# Designing a minibinder for a Nonlabens glutaredoxin domain-containing protein

The target is a glutaredoxin domain-containing protein from Nonlabens.

Target sequence: MKSLFVLLFLFTRALAFSQTETSTQQETQLIVYGIDDCHYCHDSRALLDKNKVEYTFYDVDTNVAKRKEMIEGLKAASIDLKNLNMPVIKKSGRYLINDGDFDQFLEKLIPFTKDHVSKS

Starting binder sequence: QEDEIYDYFLKIAEGADNLSPEELQQAIAILMKQADNPDGDDADEFYDLAWRFFRKLQEYERERRRRD

The two are predicted to dock like this:
Amino acid sequence: MKSLFVLLFLFTRALAFSQTETSTQQETQLIVYGIDDCHYCHDSRALLDKNKVEYTFYDVDTNVAKRKEMIEGLKAASIDLKNLNMPVIKKSGRYLINDGDFDQFLEKLIPFTKDHVSKS
Amino acid sequence: QEDEIYDYFLKIAEGADNLSPEELQQAIAILMKQADNPDGDDADEFYDLAWRFFRKLQEYERERRRRD
Repeated sequence: MKSLFVLLFLFTRALAFSQTETSTQQETQLIVYGIDDCHYCHDSRALLDKNKVEYTFYDVDTNVAKRKEMIEGLKAASIDLKNLNMPVIKKSGRYLINDGDFDQFLEKLIPFTKDHVSKS
Repeated sequence: QEDEIYDYFLKIAEGADNLSPEELQQAIAILMKQADNPDGDDADEFYDLAWRFFRKLQEYERERRRRD
């Protein structure tokens, strides 16, 4: 019996590191924080458009209020800014971060935009 | 003092700016700590300057990741 519980806890701990939710205002709104002159941001928006995903884009280079909002949200989610790349995707208090492997980021983007993908 | 810290990093950001990634990270950390200072009115200026260094760091990190 104890061995079964340990295995279950180990697996669930790995899943918990991939998401953080901190706000009761998590709507279905998808927010894209980016920079207009960013190739990664252009490619990300093109993929969202191709998949008919609605989103709100904020240029955090020119919009200081939205830049501060992004930074404070990432800090509250315990995401280190030194590893941050553009774009940053937010939905329902969860963040998808480009950690430097942009091909993987794009592969995760559309699944991330779904509500919650329940384990089944 | 805060004005001296801001002026120091502003000159670096406007200069030829051949900082290493480690130096860029240090600059960001110092400027973000100044921005988090509850004293004040300077927070927006420190955030903006830290953001300039952050963009430089992103560019270097992006180019270096291609080798992986």

All structures and outcomes here are computed, and none has been tested in the laboratory.

## Round 1

Is the combined effect of the binder mutations I12L, D42Y, E45K and Q58K on affinity positive, negative, or null?

Prediction: Positive. The starting design has no reliable docked position, whereas this variant settles with Lys58, on its third helix, hydrogen bonding to the backbone of the target's Leu84. The binder's Leu12, Tyr42 and Lys45 make no consistent target contact. The mutations arrive together, so none can be credited alone, and all four enter the template, the best design so far.

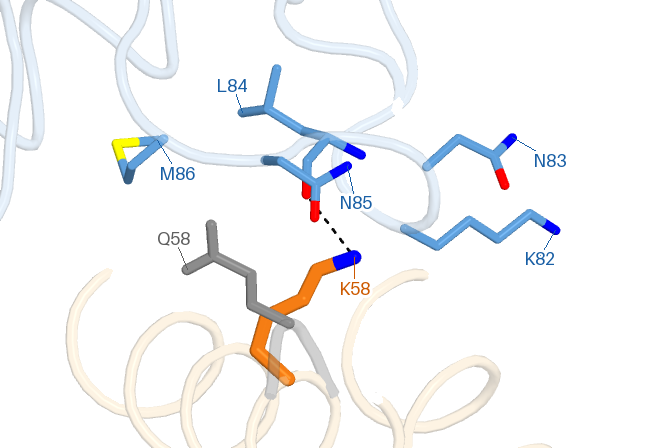
Q58K beside target residues Lys82 to Met86, with the old side chain in gray, the new one in orange and the target's residues in blue. Each close-up shows one of several predicted models, with close polar atoms joined by dashes; the description keeps to bonds found in a majority of the models.

## Round 2

Does L57W improve binding to the target?

Prediction: No, it makes binding worse. Leu57, on the binder's third helix, only grazes the target's Lys82. With tryptophan there, the binder can no longer be placed with confidence, perhaps because the large ring does not fit. Leu57 stays.

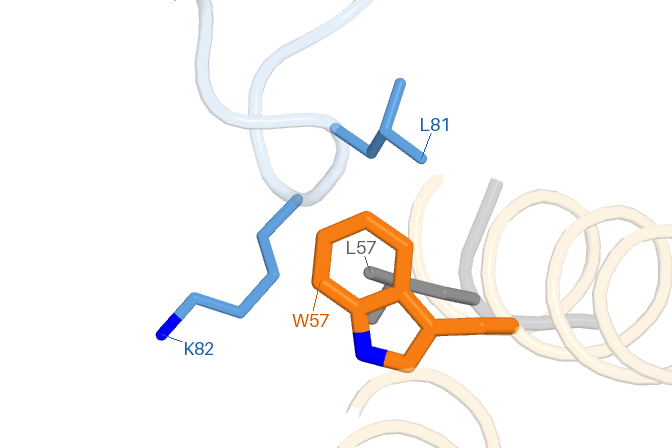
L57W with the target's Leu81 and Lys82.

## Round 3

How does M32N alter the interaction between binder and target?

Prediction: The interaction is diminished. Met32 reaches from the binder's second helix to rest against the target's Ile71, Lys75 and Leu81. Short, polar asparagine is probably a poor match for this largely nonpolar surface, and the docking becomes uncertain. The template keeps Met32.

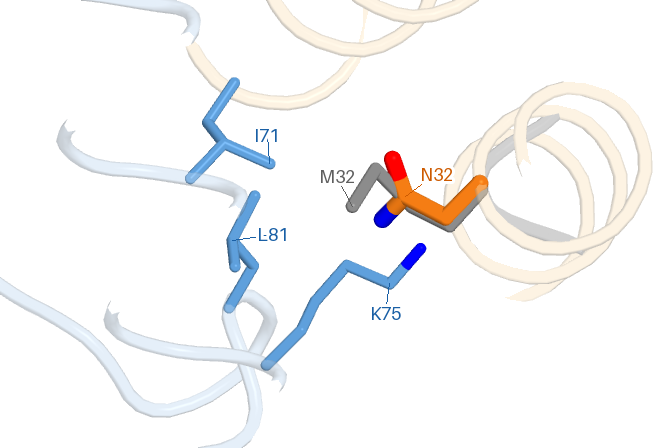
M32N, overlaid on the template's pose, with the target's Ile71, Lys75 and Leu81.

## Round 4

Is the effect of W51A on affinity positive, negative, or null?

Prediction: Strongly negative. Trp51, on the binder's third helix, nestles against the target's Ile35, Val60, Arg67 and Met70 and hydrogen bonds to its Asp61. Alanine's methyl group can neither fill that space nor supply the bond, which likely explains why no dependable binding position remains. Trp51 is retained.

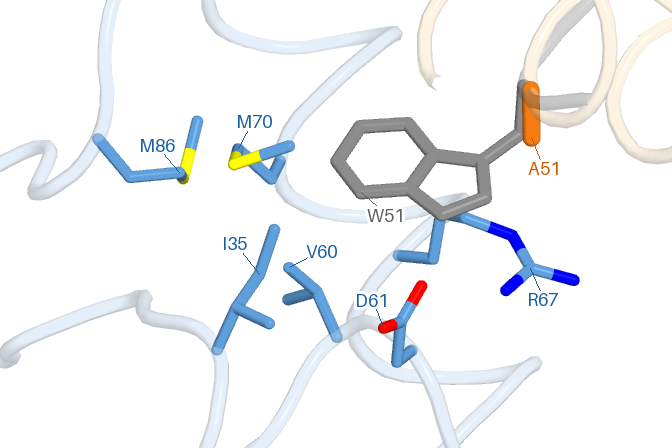
W51A, overlaid on the template's pose, amid the target's Ile35, Val60, Asp61, Arg67 and Met70.

## Round 5

Does R55N improve binding to the target?

Prediction: No, it weakens binding. One helical turn from Trp51, the binder's Arg55 lies against the target's Ile35 and forms salt bridges with its Asp37 and Asp61. Asparagine lacks the reach and positive charge that these acidic loops seem to favor, and the variant's placement is unreliable. Arg55 stays.

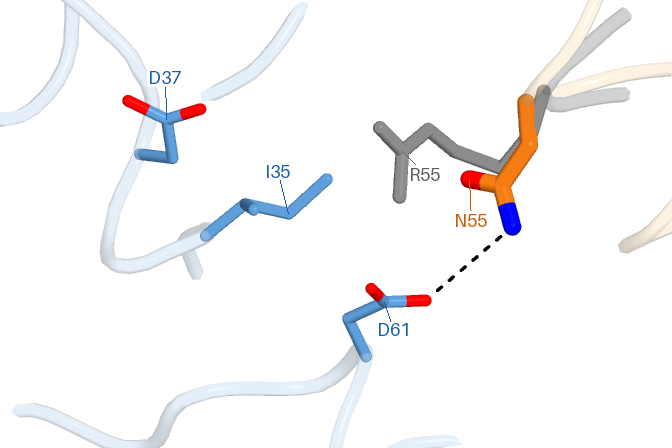
R55N with the target's Ile35, Asp37 and Asp61.

## Round 6

How does K58R alter the interaction between binder and target?

Prediction: It leaves the strength about the same, although the binder shifts. Lys58's hydrogen bond to the target's Leu84 backbone gives way to Arg58 packing against the target's Ile35.

Elsewhere, the binder's Phe54 meets the target's Met86, while its Met32 leaves the target's Lys75. The binder's Arg55 gains a hydrogen bond to the target's Asp61 backbone but nears the like-charged Arg67. Gains and losses appear to cancel, and the template keeps Lys58.

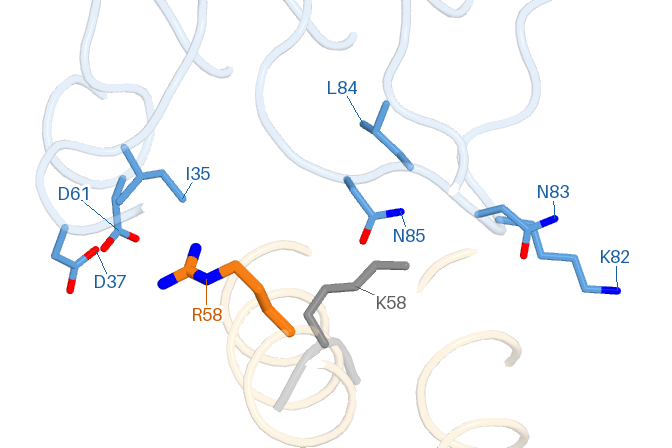
K58R with the target's Ile35, Asp37, Asp61 and Lys82 to Asn85.

## Round 7

Is the effect of E61Q on affinity positive, negative, or null?

Prediction: Essentially null. Glu61, on the binder's third helix, only brushes the target's Lys82, and glutamine does likewise, so the charge seems to matter little. The binder's Phe54 picks up contact with the target's Met86 without evident benefit. The mutation is not kept.

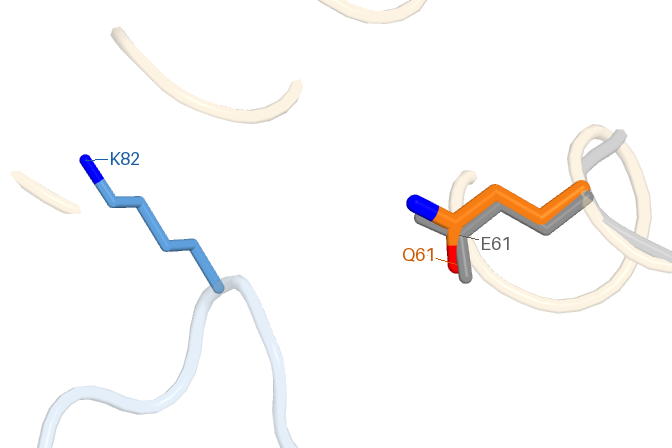
E61Q near the target's Lys82.

## Round 8

Does W51E improve binding to the target?

Prediction: No, it makes binding much worse. The variant has no trustworthy docked position. Glutamate could in principle pair with the target's Arg67, but it would put a charge against the nonpolar Ile35, Val60 and Met70, close to the acidic Asp61. Together with the alanine result, this suggests that the site depends on tryptophan's broad ring and its hydrogen bond. Trp51 stays.

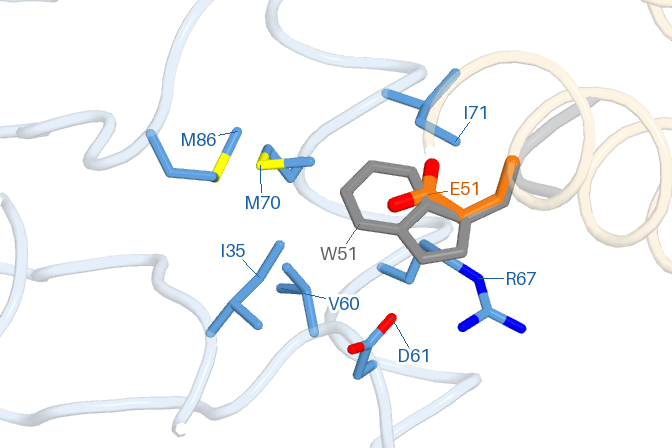
W51E, overlaid on the template's pose, amid the target's Ile35, Val60, Asp61, Arg67 and Met70.

## Round 9

How does F54Y alter the interaction between binder and target?

Prediction: The interaction is enhanced. Phe54, on the binder's third helix, sits against Leu81 and Leu84 in a target loop. Tyrosine preserves that packing and adds a hydrogen bond to the Leu84 backbone. The gain plausibly comes from its hydroxyl finding a partner at no cost to the ring's fit. Tyr54 joins the template.

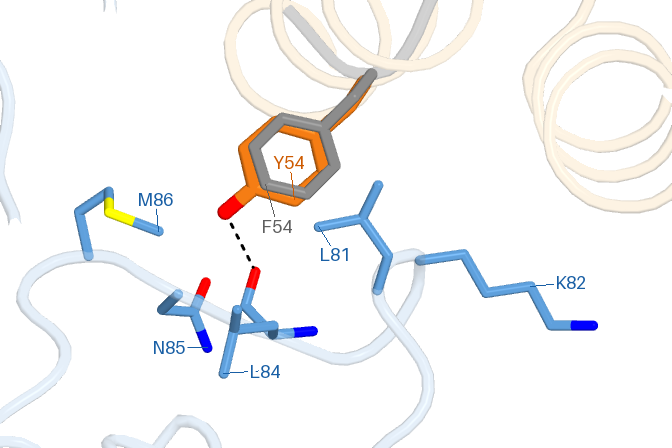
F54Y beside the target's Leu81, Lys82, Leu84, Asn85 and Met86.

## Round 10

Is the combined effect of M32I, Y47L, D48H and E61F on affinity positive, negative, or null?

Prediction: Strongly negative. In the template, Met32 packs against the target's Ile71, Lys75 and Leu81, and Tyr47 lies across the target's helical Lys68, Ile71 and Glu72. The binder's Asp48 forms a salt bridge with the target's Arg67, while its Glu61 skims the target's Asn85.

The variant cannot be docked with confidence. Altered packing and the loss of the acid at position 48 could both contribute, but the blame cannot be divided. None of the four is kept.

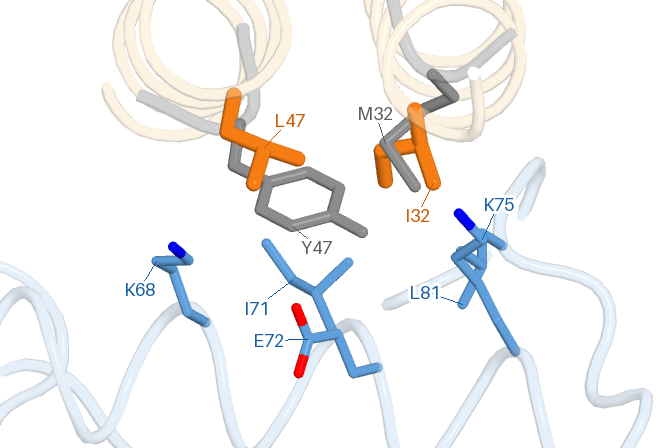
M32I and Y47L with the target's Lys68, Ile71, Glu72, Lys75 and Leu81.

## Round 11

Does Q25K improve binding to the target?

Prediction: Yes. Gln25, on the binder's second helix, hardly reaches the target's Lys82, whereas lysine packs against it. Both partners are now positive, but their long hydrocarbon stems can lie together with the charged tips apart, which may account for the gain. Lys25 enters the template.

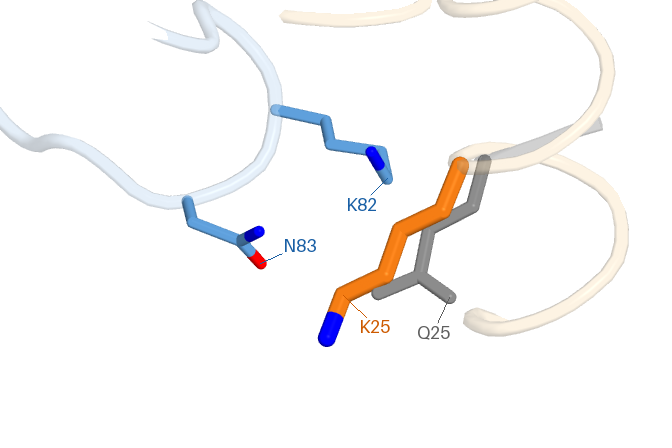
Q25K with the target's Lys82 and Asn83.

## Round 12

How does D48W alter the interaction between binder and target?

Prediction: The interaction is greatly diminished. Asp48, on the binder's third helix, pairs with the target's Arg67. Tryptophan removes that salt bridge and brings much more bulk, probably too much for this spot, and the binder's position becomes uncertain. Asp48 stays.

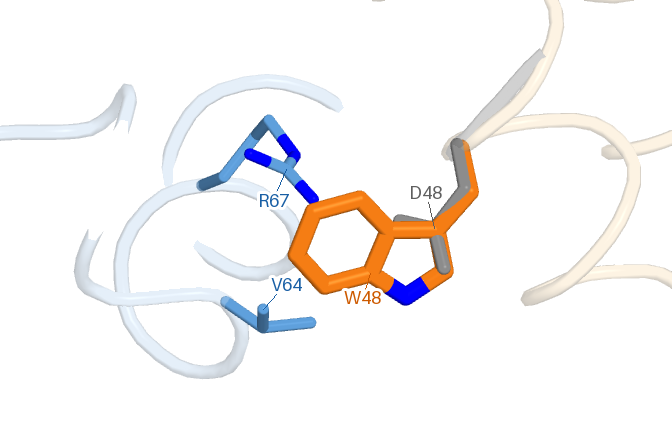
D48W, overlaid on the template's pose, with the target's Val64 and Arg67.

## Round 13

Is the effect of A29D on affinity positive, negative, or null?

Prediction: Positive. Ala29, on the binder's second helix, has no lasting target contact, but aspartate packs against the target's Lys82 and forms a salt bridge with it. The binder's Trp51 also gains contact with the target's Leu81, and its Lys58 trades a hydrogen bond to the target's Asn85 for one to the Lys82 backbone.

These gains apparently outweigh the closeness of like charges: binder Asp29 to target Asp80, and binder Asp44 to target Glu72. Asp29 is carried forward.

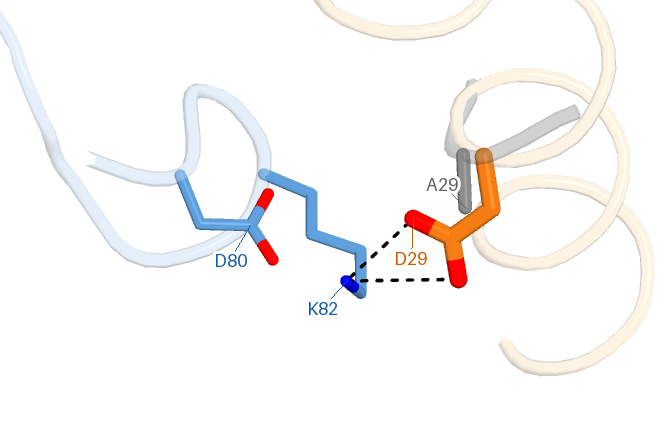
A29D with the target's Asp80 and Lys82.

## Round 14

Does M32S improve binding to the target?

Prediction: No, it makes binding worse. In the current template, Met32 packs against the target's Ile71 and hydrogen bonds through its backbone to the target's Lys75. Serine keeps that bond and adds another to Lys75, and the binder's Asp44 moves away from the target's Glu72. The Ile71 packing is lost, however. As with asparagine, a small polar group seems unable to replace methionine's nonpolar contact, so Met32 stays.

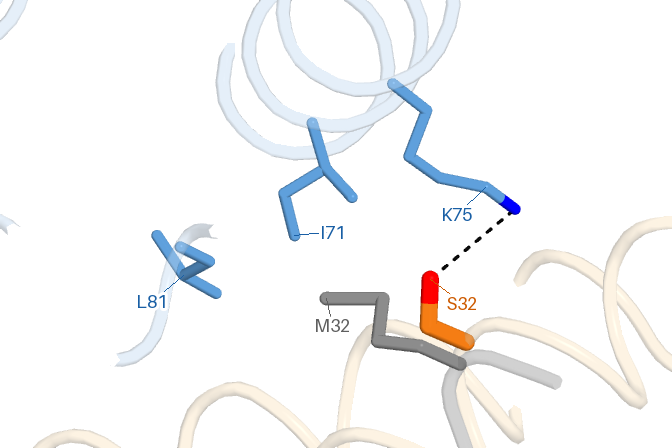
M32S with the target's Ile71, Lys75 and Leu81.

## Round 15

How does D48N alter the interaction between binder and target?

Prediction: It leaves the interaction roughly unaltered. The binder's salt bridge to the target's Arg67 becomes a hydrogen bond, and the binder's Asp44 is no longer close to the target's Glu72. A compact polar partner for Arg67 appears sufficient, even without a charge. With no clear gain, the template keeps Asp48.

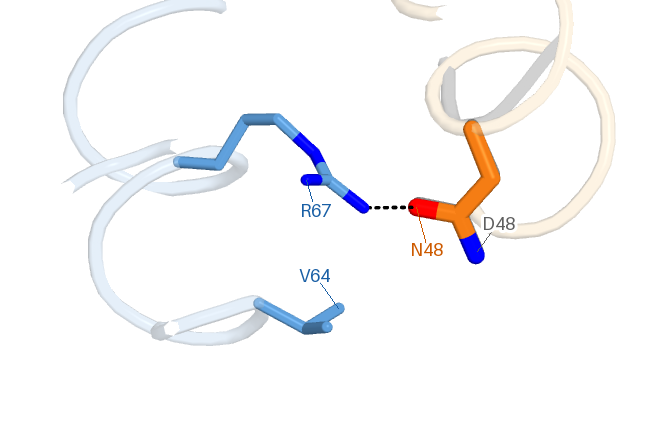
D48N with the target's Val64 and Arg67.

## Round 16

Is the effect of D48I on affinity positive, negative, or null?

Prediction: Strongly negative. Isoleucine gives up the salt bridge to the target's Arg67 and finds no stable contact of its own. The binder's Ile28 and Tyr54 gain packing on the target's Leu81 and Leu84, respectively, and its Lys58 switches from the target's Lys82 backbone to Asn85, but these changes do not compensate. Set beside asparagine and tryptophan, this suggests that Arg67 needs a hydrogen bond acceptor opposite it. Asp48 stays.

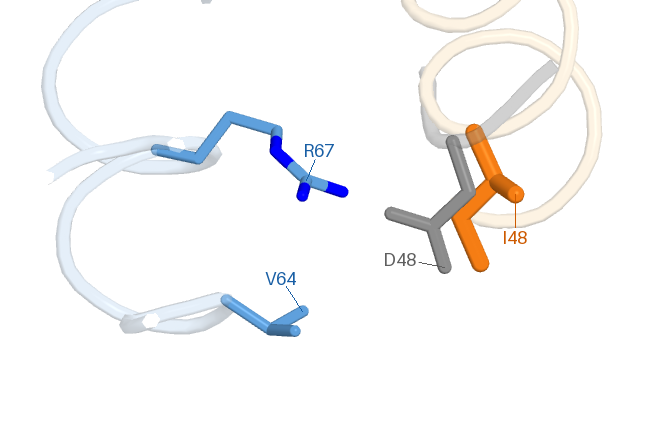
D48I with the target's Val64 and Arg67.

## Round 17

Does K25D improve binding to the target?

Prediction: No, it weakens binding. Like the binder's Lys25, aspartate packs against the target's Lys82, and it even adds a salt bridge, so the contacts do not explain the result. One possibility is that a second acid, a helical turn from the binder's Asp29, crowds negative charge together. The template keeps Lys25.

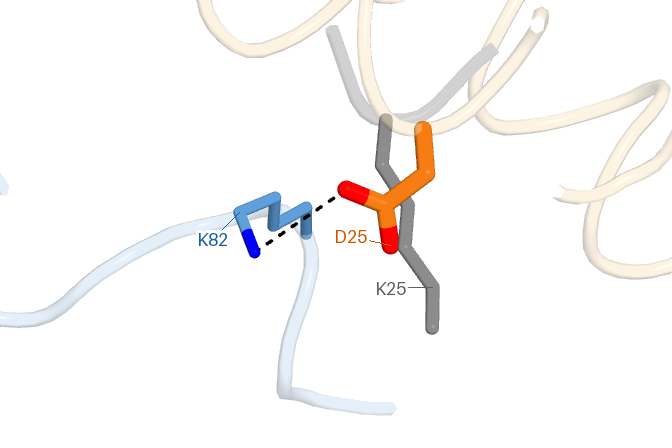
K25D with the target's Lys82.

## What does this target want from a binder?

The best design is the template from round 13, carrying I12L, Q25K, A29D, D42Y, E45K, F54Y and Q58K. It has a confidently modelled interface and is predicted to bind far better than the starting design.

Final binder sequence: QEDEIYDYFLKLAEGADNLSPEELKQAIDILMKQADNPDGDYADKFYDLAWRFYRKLKEYERERRRRD

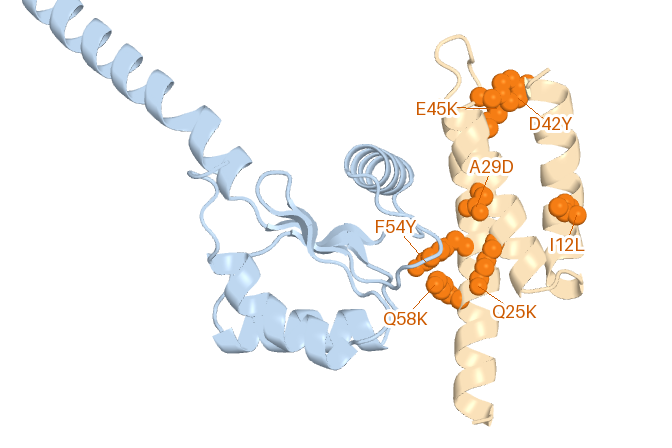
The whole final complex, with the target in pale blue, the binder in pale orange and side chains that differ from the start as orange spheres.

On the binder's third helix, the predictions favor tryptophan at 51 to cover the target's nonpolar patch and hydrogen bond to Asp61. Beside it, they favor arginine at 55 facing the target's acidic loops, and aspartate or asparagine at 48 facing its Arg67. Tyrosine at 54 and lysine at 58 engage the backbone of the target loop around Leu84, with arginine doing about as well at 58.

On the second helix, they favor methionine at 32 against the target's Ile71, with lysine at 25 and aspartate at 29 meeting its Lys82. The binder's Ile28, Asp36, Asp44 and Tyr47 also contact the target, but none is tested alone.

The predictions argue against shrinking or charging Trp51, shortening Arg55 to asparagine, and placing small polar residues at 32, bulky or nonpolar ones at 48, tryptophan at 57 or aspartate at 25. An added hydrogen bond or salt bridge does not guarantee a predicted gain, especially when it costs nonpolar packing.